# Side-chain changes in a minibinder against a Crp/Fnr family regulator

The site posed the problem of covering a largely nonpolar surface, built from both strands and helices and bordered by charged residues. The target was a Crp/Fnr family transcriptional regulator from Vannielia litorea, possibly only part of the full protein. All structures and binding outcomes were computer predictions, not measurements.

Target sequence: MVALKDGALLFRQGDRPSWLYAIESGQVDLMRWTAAGSAVRLHSALAGEVVAEASLFSEAYHCDAVATQPLQAIAFDLGAVRAACQGTPDLAMILVRHLSMALRDARRLVELRSITPLTERLLARLSELADPHGHLPADLRMVDIAREIGASPEATYRAVSSLEASGKVERPARGVVWLALNERKKGSEAPS

Starting binder sequence: PSEAKKEIQKYVEKQAGNEEDKKLLNQLADDYYAMKGNRELSEDDVKELMQLILFYAFLLKNQ

Predicted starting complex, target first:
């Protein structure tokens, strides 16, 4: 029902919620604008996900939804979905199950960001990006890494230096970053 | 068995991914009919029910 180009808005923060959307293909980023004018990426929704369900009982969408790939989505009348939940317990339980799983996932992210030291978050992300030999992509940008781990670029550069000083990261050449041998094993699934 | 109910039954069959989901979606339809007093559905009622079936089928497939 809805097709969007990369960069187009599916819905805008502050607008009155009229629609829920099921993502059939593509990607949409949920972005919140803070009072300071900063943008925070809350979630990237892919095929199989529903968005705007958090606004089911709200007077306004709480975030922007921006297509970051060509998007195909199905729009559903939010009022009809809400009314069905109120009238039919089995349908309400389906939606409760969905929301419960989404809440658990969101809490996991909050926990990770709140108590995991920056160097550990950085190392975990580098381990995800590294090839089996511990080599990182040549086009890796620290500004992108910093955003993904919830830190400033300056703090991230200092964290890389700290990891190098502790022997967990190597810089064998200008512009090249490798995981140390022990960290390569941590970055792969290992039997106990 | 009105033409609307036959159309809804076909749509449930199309959207359900398994027999368990089909049972839930048929229950959705039956509850909707009862809420409307088991009277003949309007064209708007059929559209609303089909949208609800599609939405909940989507949630069930992607759990």

The 63-residue binder met the target mainly through helix 3, with helix 2 alongside. It served as the first lead, and each candidate was made from and compared with the current lead.

## 1. F55Y

With F55Y, the binder was predicted to bind less strongly. In helix 3, F55 had rested against target L20, V50, F76 and V81. Tyrosine lost V50, and binder L60 lost target I94. The added hydroxyl was probably a poor match for these nonpolar surroundings. The change was dropped.

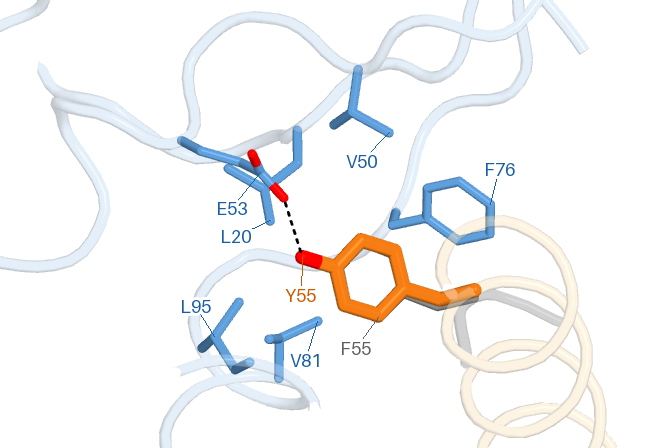
F55Y is shown near target L20, V50, F76 and V81, with the old side chain gray, the new one orange and target residues blue. Dashes in these pictures mark polar contacts in a single prediction; some don't hold up in repeat predictions, and the text doesn't count them.

## 2. L52A and Q63G

Predicted binding verdict for L52A with Q63G: worsened. L52 in helix 3 had covered target A80, V81 and A84, whereas alanine only grazed A84. Glycine gave up the terminal glutamine's faint contact with target I94 and H98. Lost leucine packing was the likelier cause, though it was not isolated. Neither change was kept.

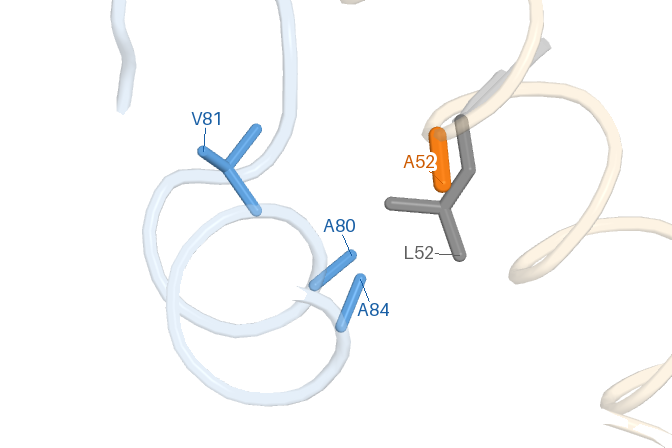
L52A is shown with target A80, V81 and A84.

## 3. A29V and L54Q

Predicted binding after A29V and L54Q was on par with that of the current lead. Position 29 in helix 2 made no lasting target contact either way. In helix 3, Q54 lay against target I74 and F76 as leucine had, perhaps through its methylene groups. The lead was unchanged.

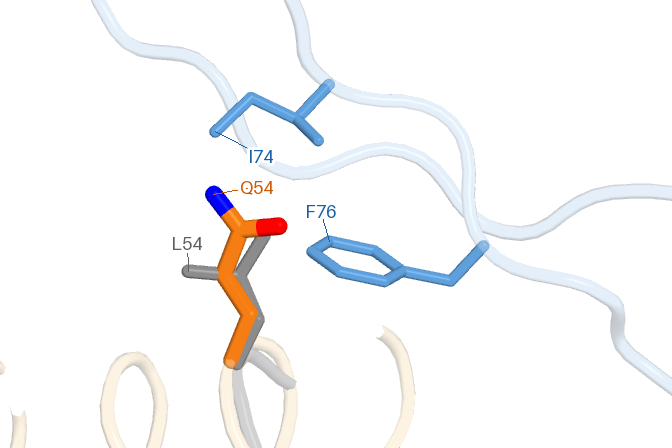
L54Q is shown with target I74 and F76.

## 4. L54A

Given L54A, the binder was expected to bind more weakly. Alanine lost target I74 and only brushed F76, although binder Y56 gained a hydrogen bond to the backbone of target L91. Position 54 thus appeared to need reach more than a strictly nonpolar side chain. The change was dropped.

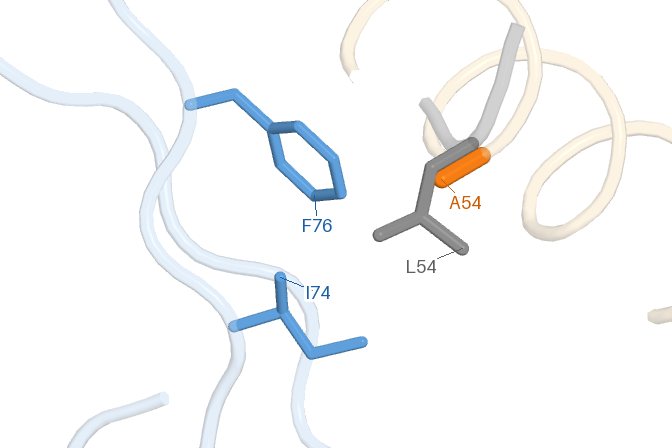
L54A is shown with target I74 and F76.

## 5. F55V

Predicted binding verdict for F55V: improved. Valine kept only target F76 from the ring's former partners. Elsewhere, binder Y56 gained target D90, F58 gained target I23, L28 moved from target L91 to T88, and L52 lost target A80. The binder may have settled differently, but the contacts did not clearly explain the gain. This candidate became the lead.

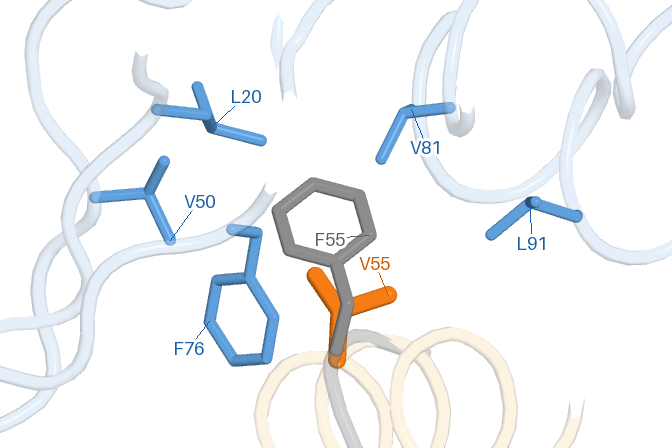
F55V is shown with target L20, V50, F76, V81 and L91.

## 6. D31S, L54M, Y56T and L59I

Predicted binding after D31S, L54M, Y56T and L59I was far worse than that of the current lead. No reliable bound arrangement emerged. Previously, D31 in helix 2 had touched target T88 near the like-charged D90, and L54 had covered target I74 and F76. Binder Y56 had met target D90, L91 and I94, while L59 met I94 and L95. Threonine and isoleucine branch near the backbone, which may have disturbed helix 3 or its packing, but no single change could be blamed. All were discarded.

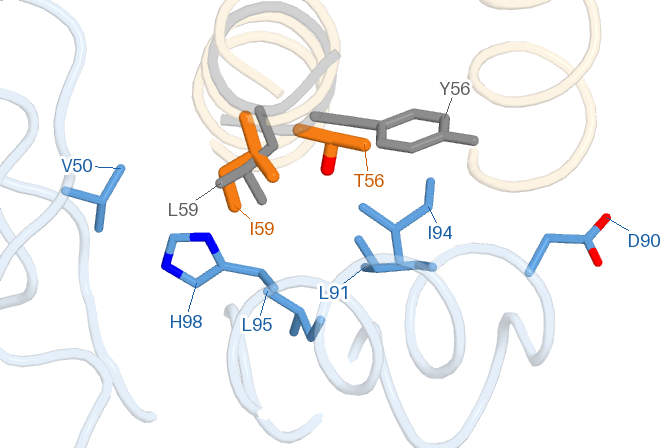
Y56T and L59I are shown near target D90, L91, I94 and L95.

## 7. M35Q, D45E, V55F and Y56F

With M35Q, D45E, V55F and Y56F, the binder was predicted to bind more strongly. The restored F55 reached beyond target F76 to L20, V50, V81 and L95. F56 kept target L91 and I94, left D90, and gained C85 and L95. In helix 2, Q35 only skimmed target G87, where methionine had packed, while D31 gained a hydrogen bond to target T88. Position 45 stayed clear of the target.

Removing the hydroxyl at 56 may have let both rings seat well on the nonpolar surface, although no change was isolated. All four were carried forward.

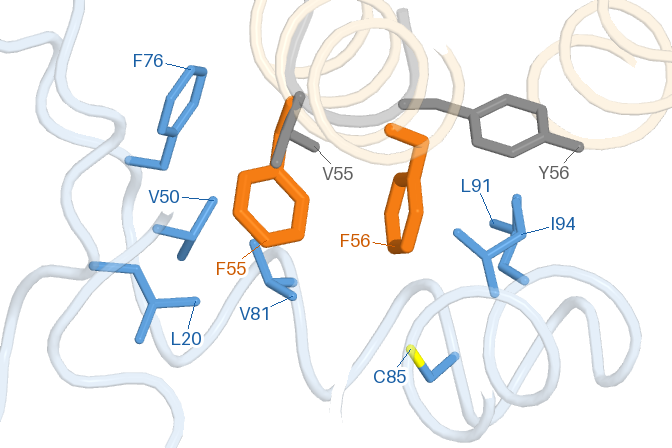
V55F and Y56F are shown near target L20, V50, F76, V81, C85, L91 and I94.

## 8. K6E and L54Q

Predicted binding verdict for K6E with L54Q: steady. The charge reversal in helix 1 lay away from the interface. Q54 again preserved contact with target I74 and F76, supporting the inference that length mattered there. Neither change was adopted.

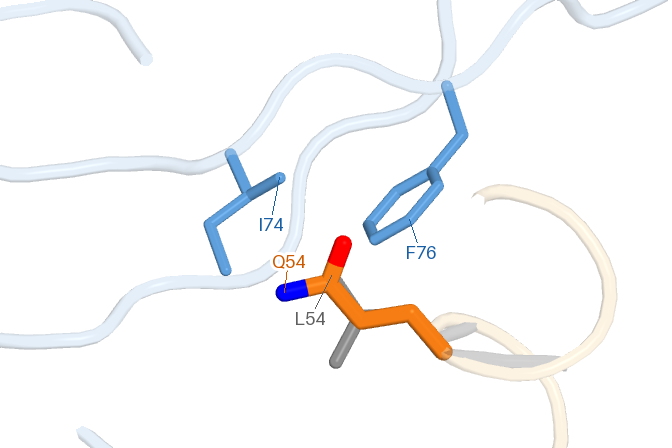
L54Q is shown beside target I74 and F76.

## 9. Q63L

Predicted binding after Q63L matched that of the current lead. The terminal residue traded a hydrogen bond to the backbone of target I94 for packing against R97, H98 and M101. Binder N62 switched from packing on target G48 to hydrogen bonding with its backbone. These exchanges may have balanced out, and Q63 was retained.

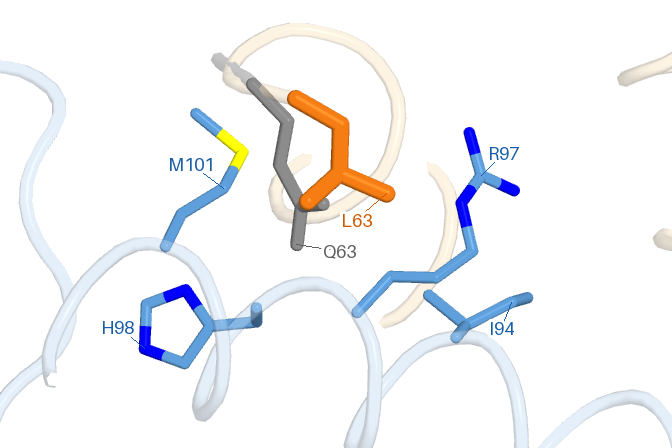
Q63L is shown with target I94, R97, H98 and M101.

## 10. L25F and M50Q

Given L25F and M50Q, the binder was expected to bind more tightly. Neither position, in helices 2 and 3 respectively, held a target contact before or after. Binder L24, however, gained target L91. An indirect adjustment of the helices was plausible, but could not be assigned to either change. Both entered the lead.

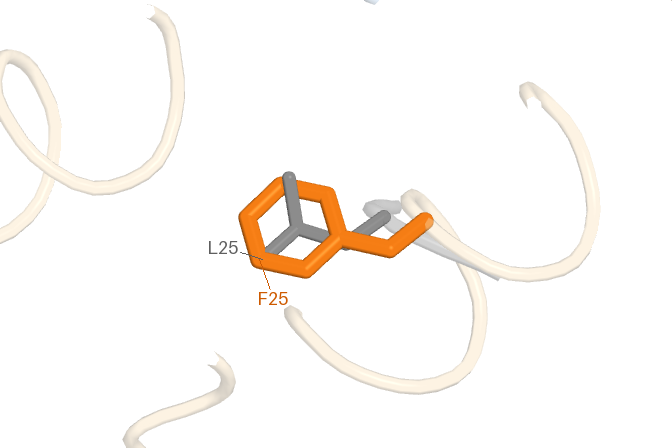
L25F is shown with no target residue close enough to be drawn.

## 11. F56I

Predicted binding verdict for F56I: worsened. Isoleucine kept target L91 but lost C85, I94 and L95. Binder L24 and L28 also lost target L91, and F55 lost target L95, although F58 gained target I23. The broad ring apparently supported neighbouring contacts as well as its own. F56 was retained.

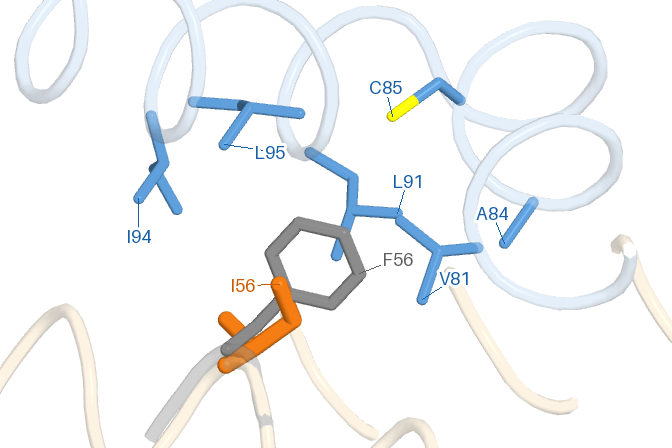
F56I is shown near target C85, L91, I94 and L95.

## 12. E48F

Predicted binding after E48F was far worse than that of the current lead. In helix 3, both side chains touched target A80. Binder F56 gained target A84, but both F55 and F56 lost target L95, and Q51 lost target F76. The bulky ring may have shifted the helix, though the contacts did not account for so large a decline. E48 was retained.

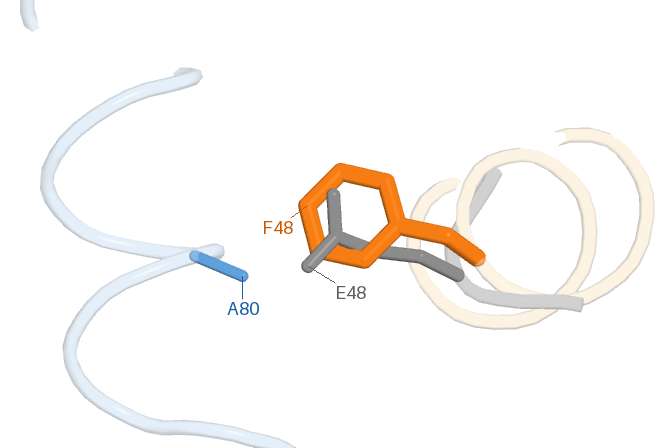
E48F is shown with target A80.

## 13. L52N and F56A

With L52N and F56A, the binder was predicted to bind less strongly. N52 kept target A84 but lost A80 and V81, while A56 left the ring's patch almost uncovered, just grazing target L91. Binder F55 also lost target V50. Both changes removed nonpolar surface, so either could have contributed. Neither was kept.

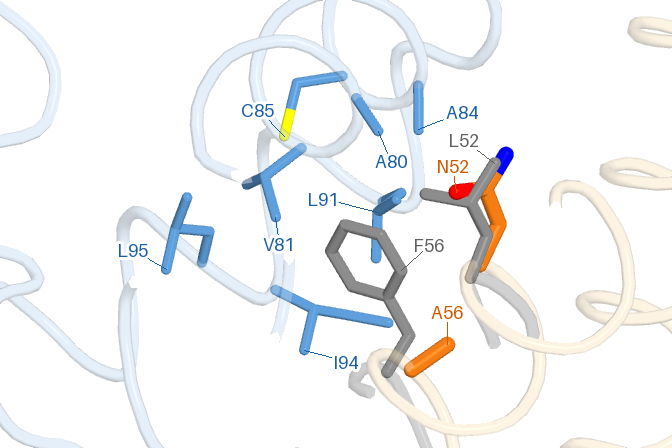
L52N and F56A are shown near target A80, V81, A84, C85, L91, I94 and L95.

## 14. Q51D

Predicted binding verdict for Q51D: steady. Aspartate in helix 3 still touched target F76, suggesting that this contact tolerated a shorter, charged residue. Binder Q63 lost a hydrogen bond to target R97 without evident cost. The lead was unchanged.

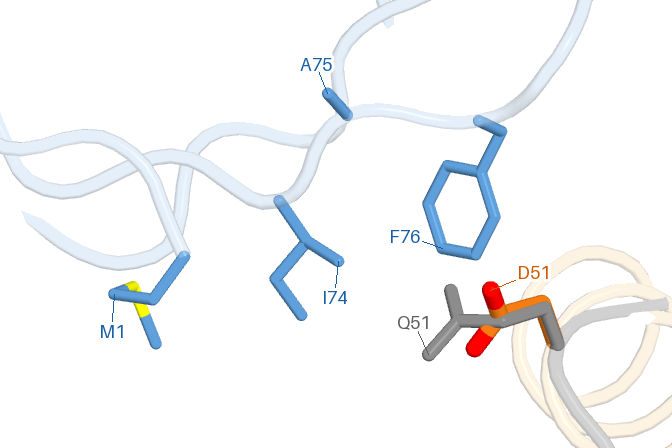
Q51D is shown near target I74, A75 and F76.

## 15. Q35S

Predicted binding after Q35S was level with that of the current lead. By this stage, neither residue at position 35 made lasting target contact, which probably explained the indifference. The bond from binder Q63 to target R97 again disappeared. Q35 was retained.

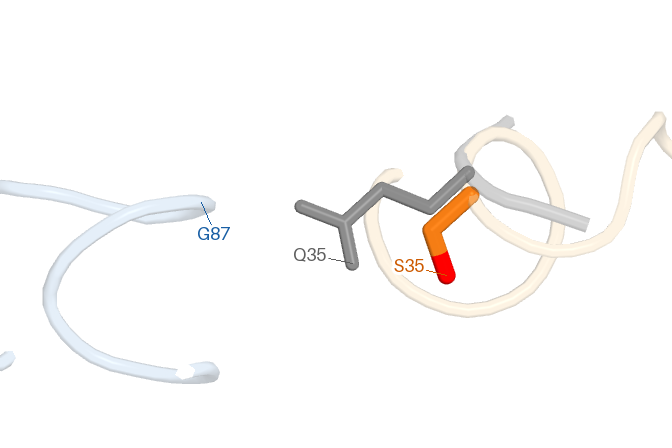
Q35S is shown with target G87.

## 16. F58T and Q63W

Given F58T and Q63W, the binder was expected to bind more weakly. F58 in helix 3 had covered target A22, G48, E49 and V50, a strand surface that threonine scarcely reached. W63 lay against target I94 and R97 but lost glutamine's hydrogen bond to R97. Binder D31 lost its bond to target T88, and binder E48 approached the like-charged target D77. Losing the ring at 58 was a plausible but unisolated cause. Both changes were dropped.

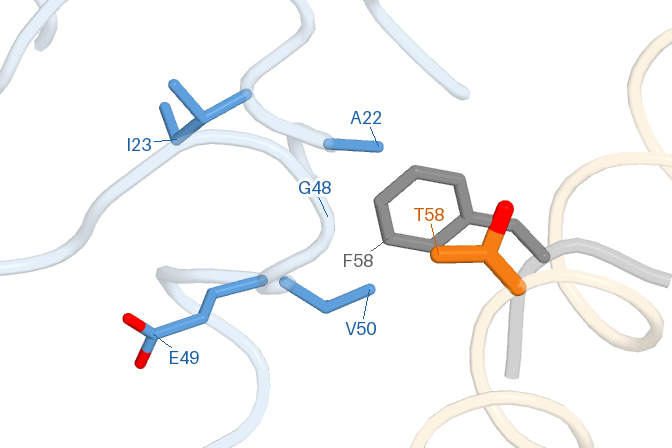
F58T is shown near target A22, G48, E49 and V50.

## 17. L59K

Predicted binding verdict for L59K: steady. In helix 3, lysine kept leucine's contacts with target V50, L95 and H98 but lost I94. It added a salt bridge to target E53 and a hydrogen bond to target H98, which may have offset the cost of placing a charge there. L59 was retained.

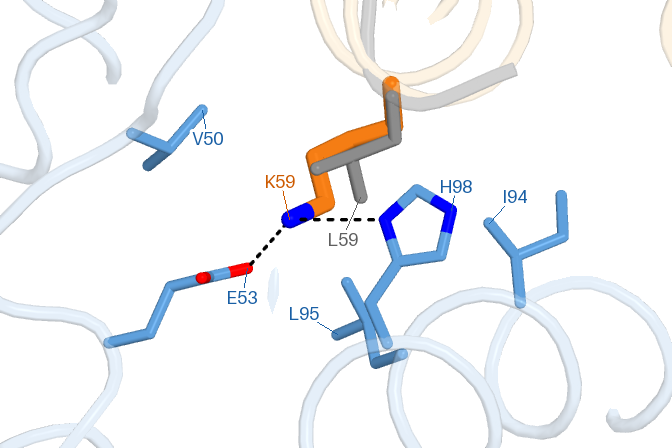
L59K is shown with target V50, E53, I94, L95 and H98.

## What the predictions favored

Candidate 10 was the best overall, carrying L25F, M35Q, D45E, M50Q and Y56F. Its predicted binding was far better than that of the starting design, and its interface was modelled with confidence.

Final binder sequence: PSEAKKEIQKYVEKQAGNEEDKKLFNQLADDYYAQKGNRELSEDEVKELQQLILFFAFLLKNQ

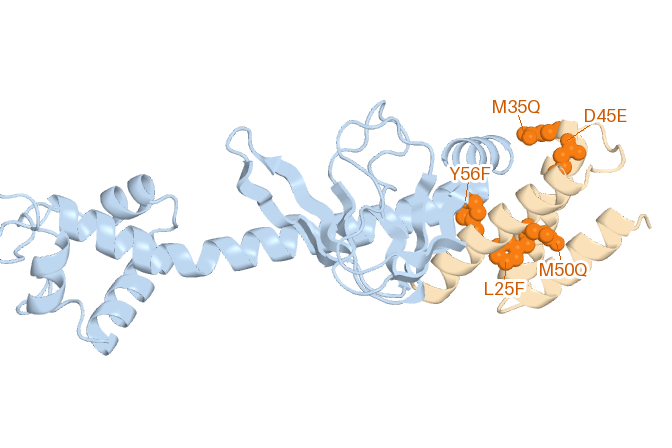
The final complex is shown with the target pale blue, the binder pale orange and side chains that differ from the start as orange spheres.

The predictions favored a broad nonpolar face on binder helix 3. F56 covered target C85, L91, I94 and L95, beside F55 on target L20, V50, F76, V81 and L95. Valine had been preferred at 55 in the starting background, so the ring's value there seemed to depend on context. The interface extended through binder L52 on target A80, V81 and A84, and F58 on the target strands. From helix 2, L24 and L28 met target L91, and D31 hydrogen bonded to target T88.

Binder position 54 accepted leucine or glutamine, and 59 accepted leucine or lysine, each long enough to keep most of the packing. Positions 35, 51 and 63 tolerated some variation. The predictions disfavored tyrosine at 55, alanine at 54, isoleucine at 56 and especially phenylalanine at 48, along with combinations that shortened the side chains at 52, 56 or 58.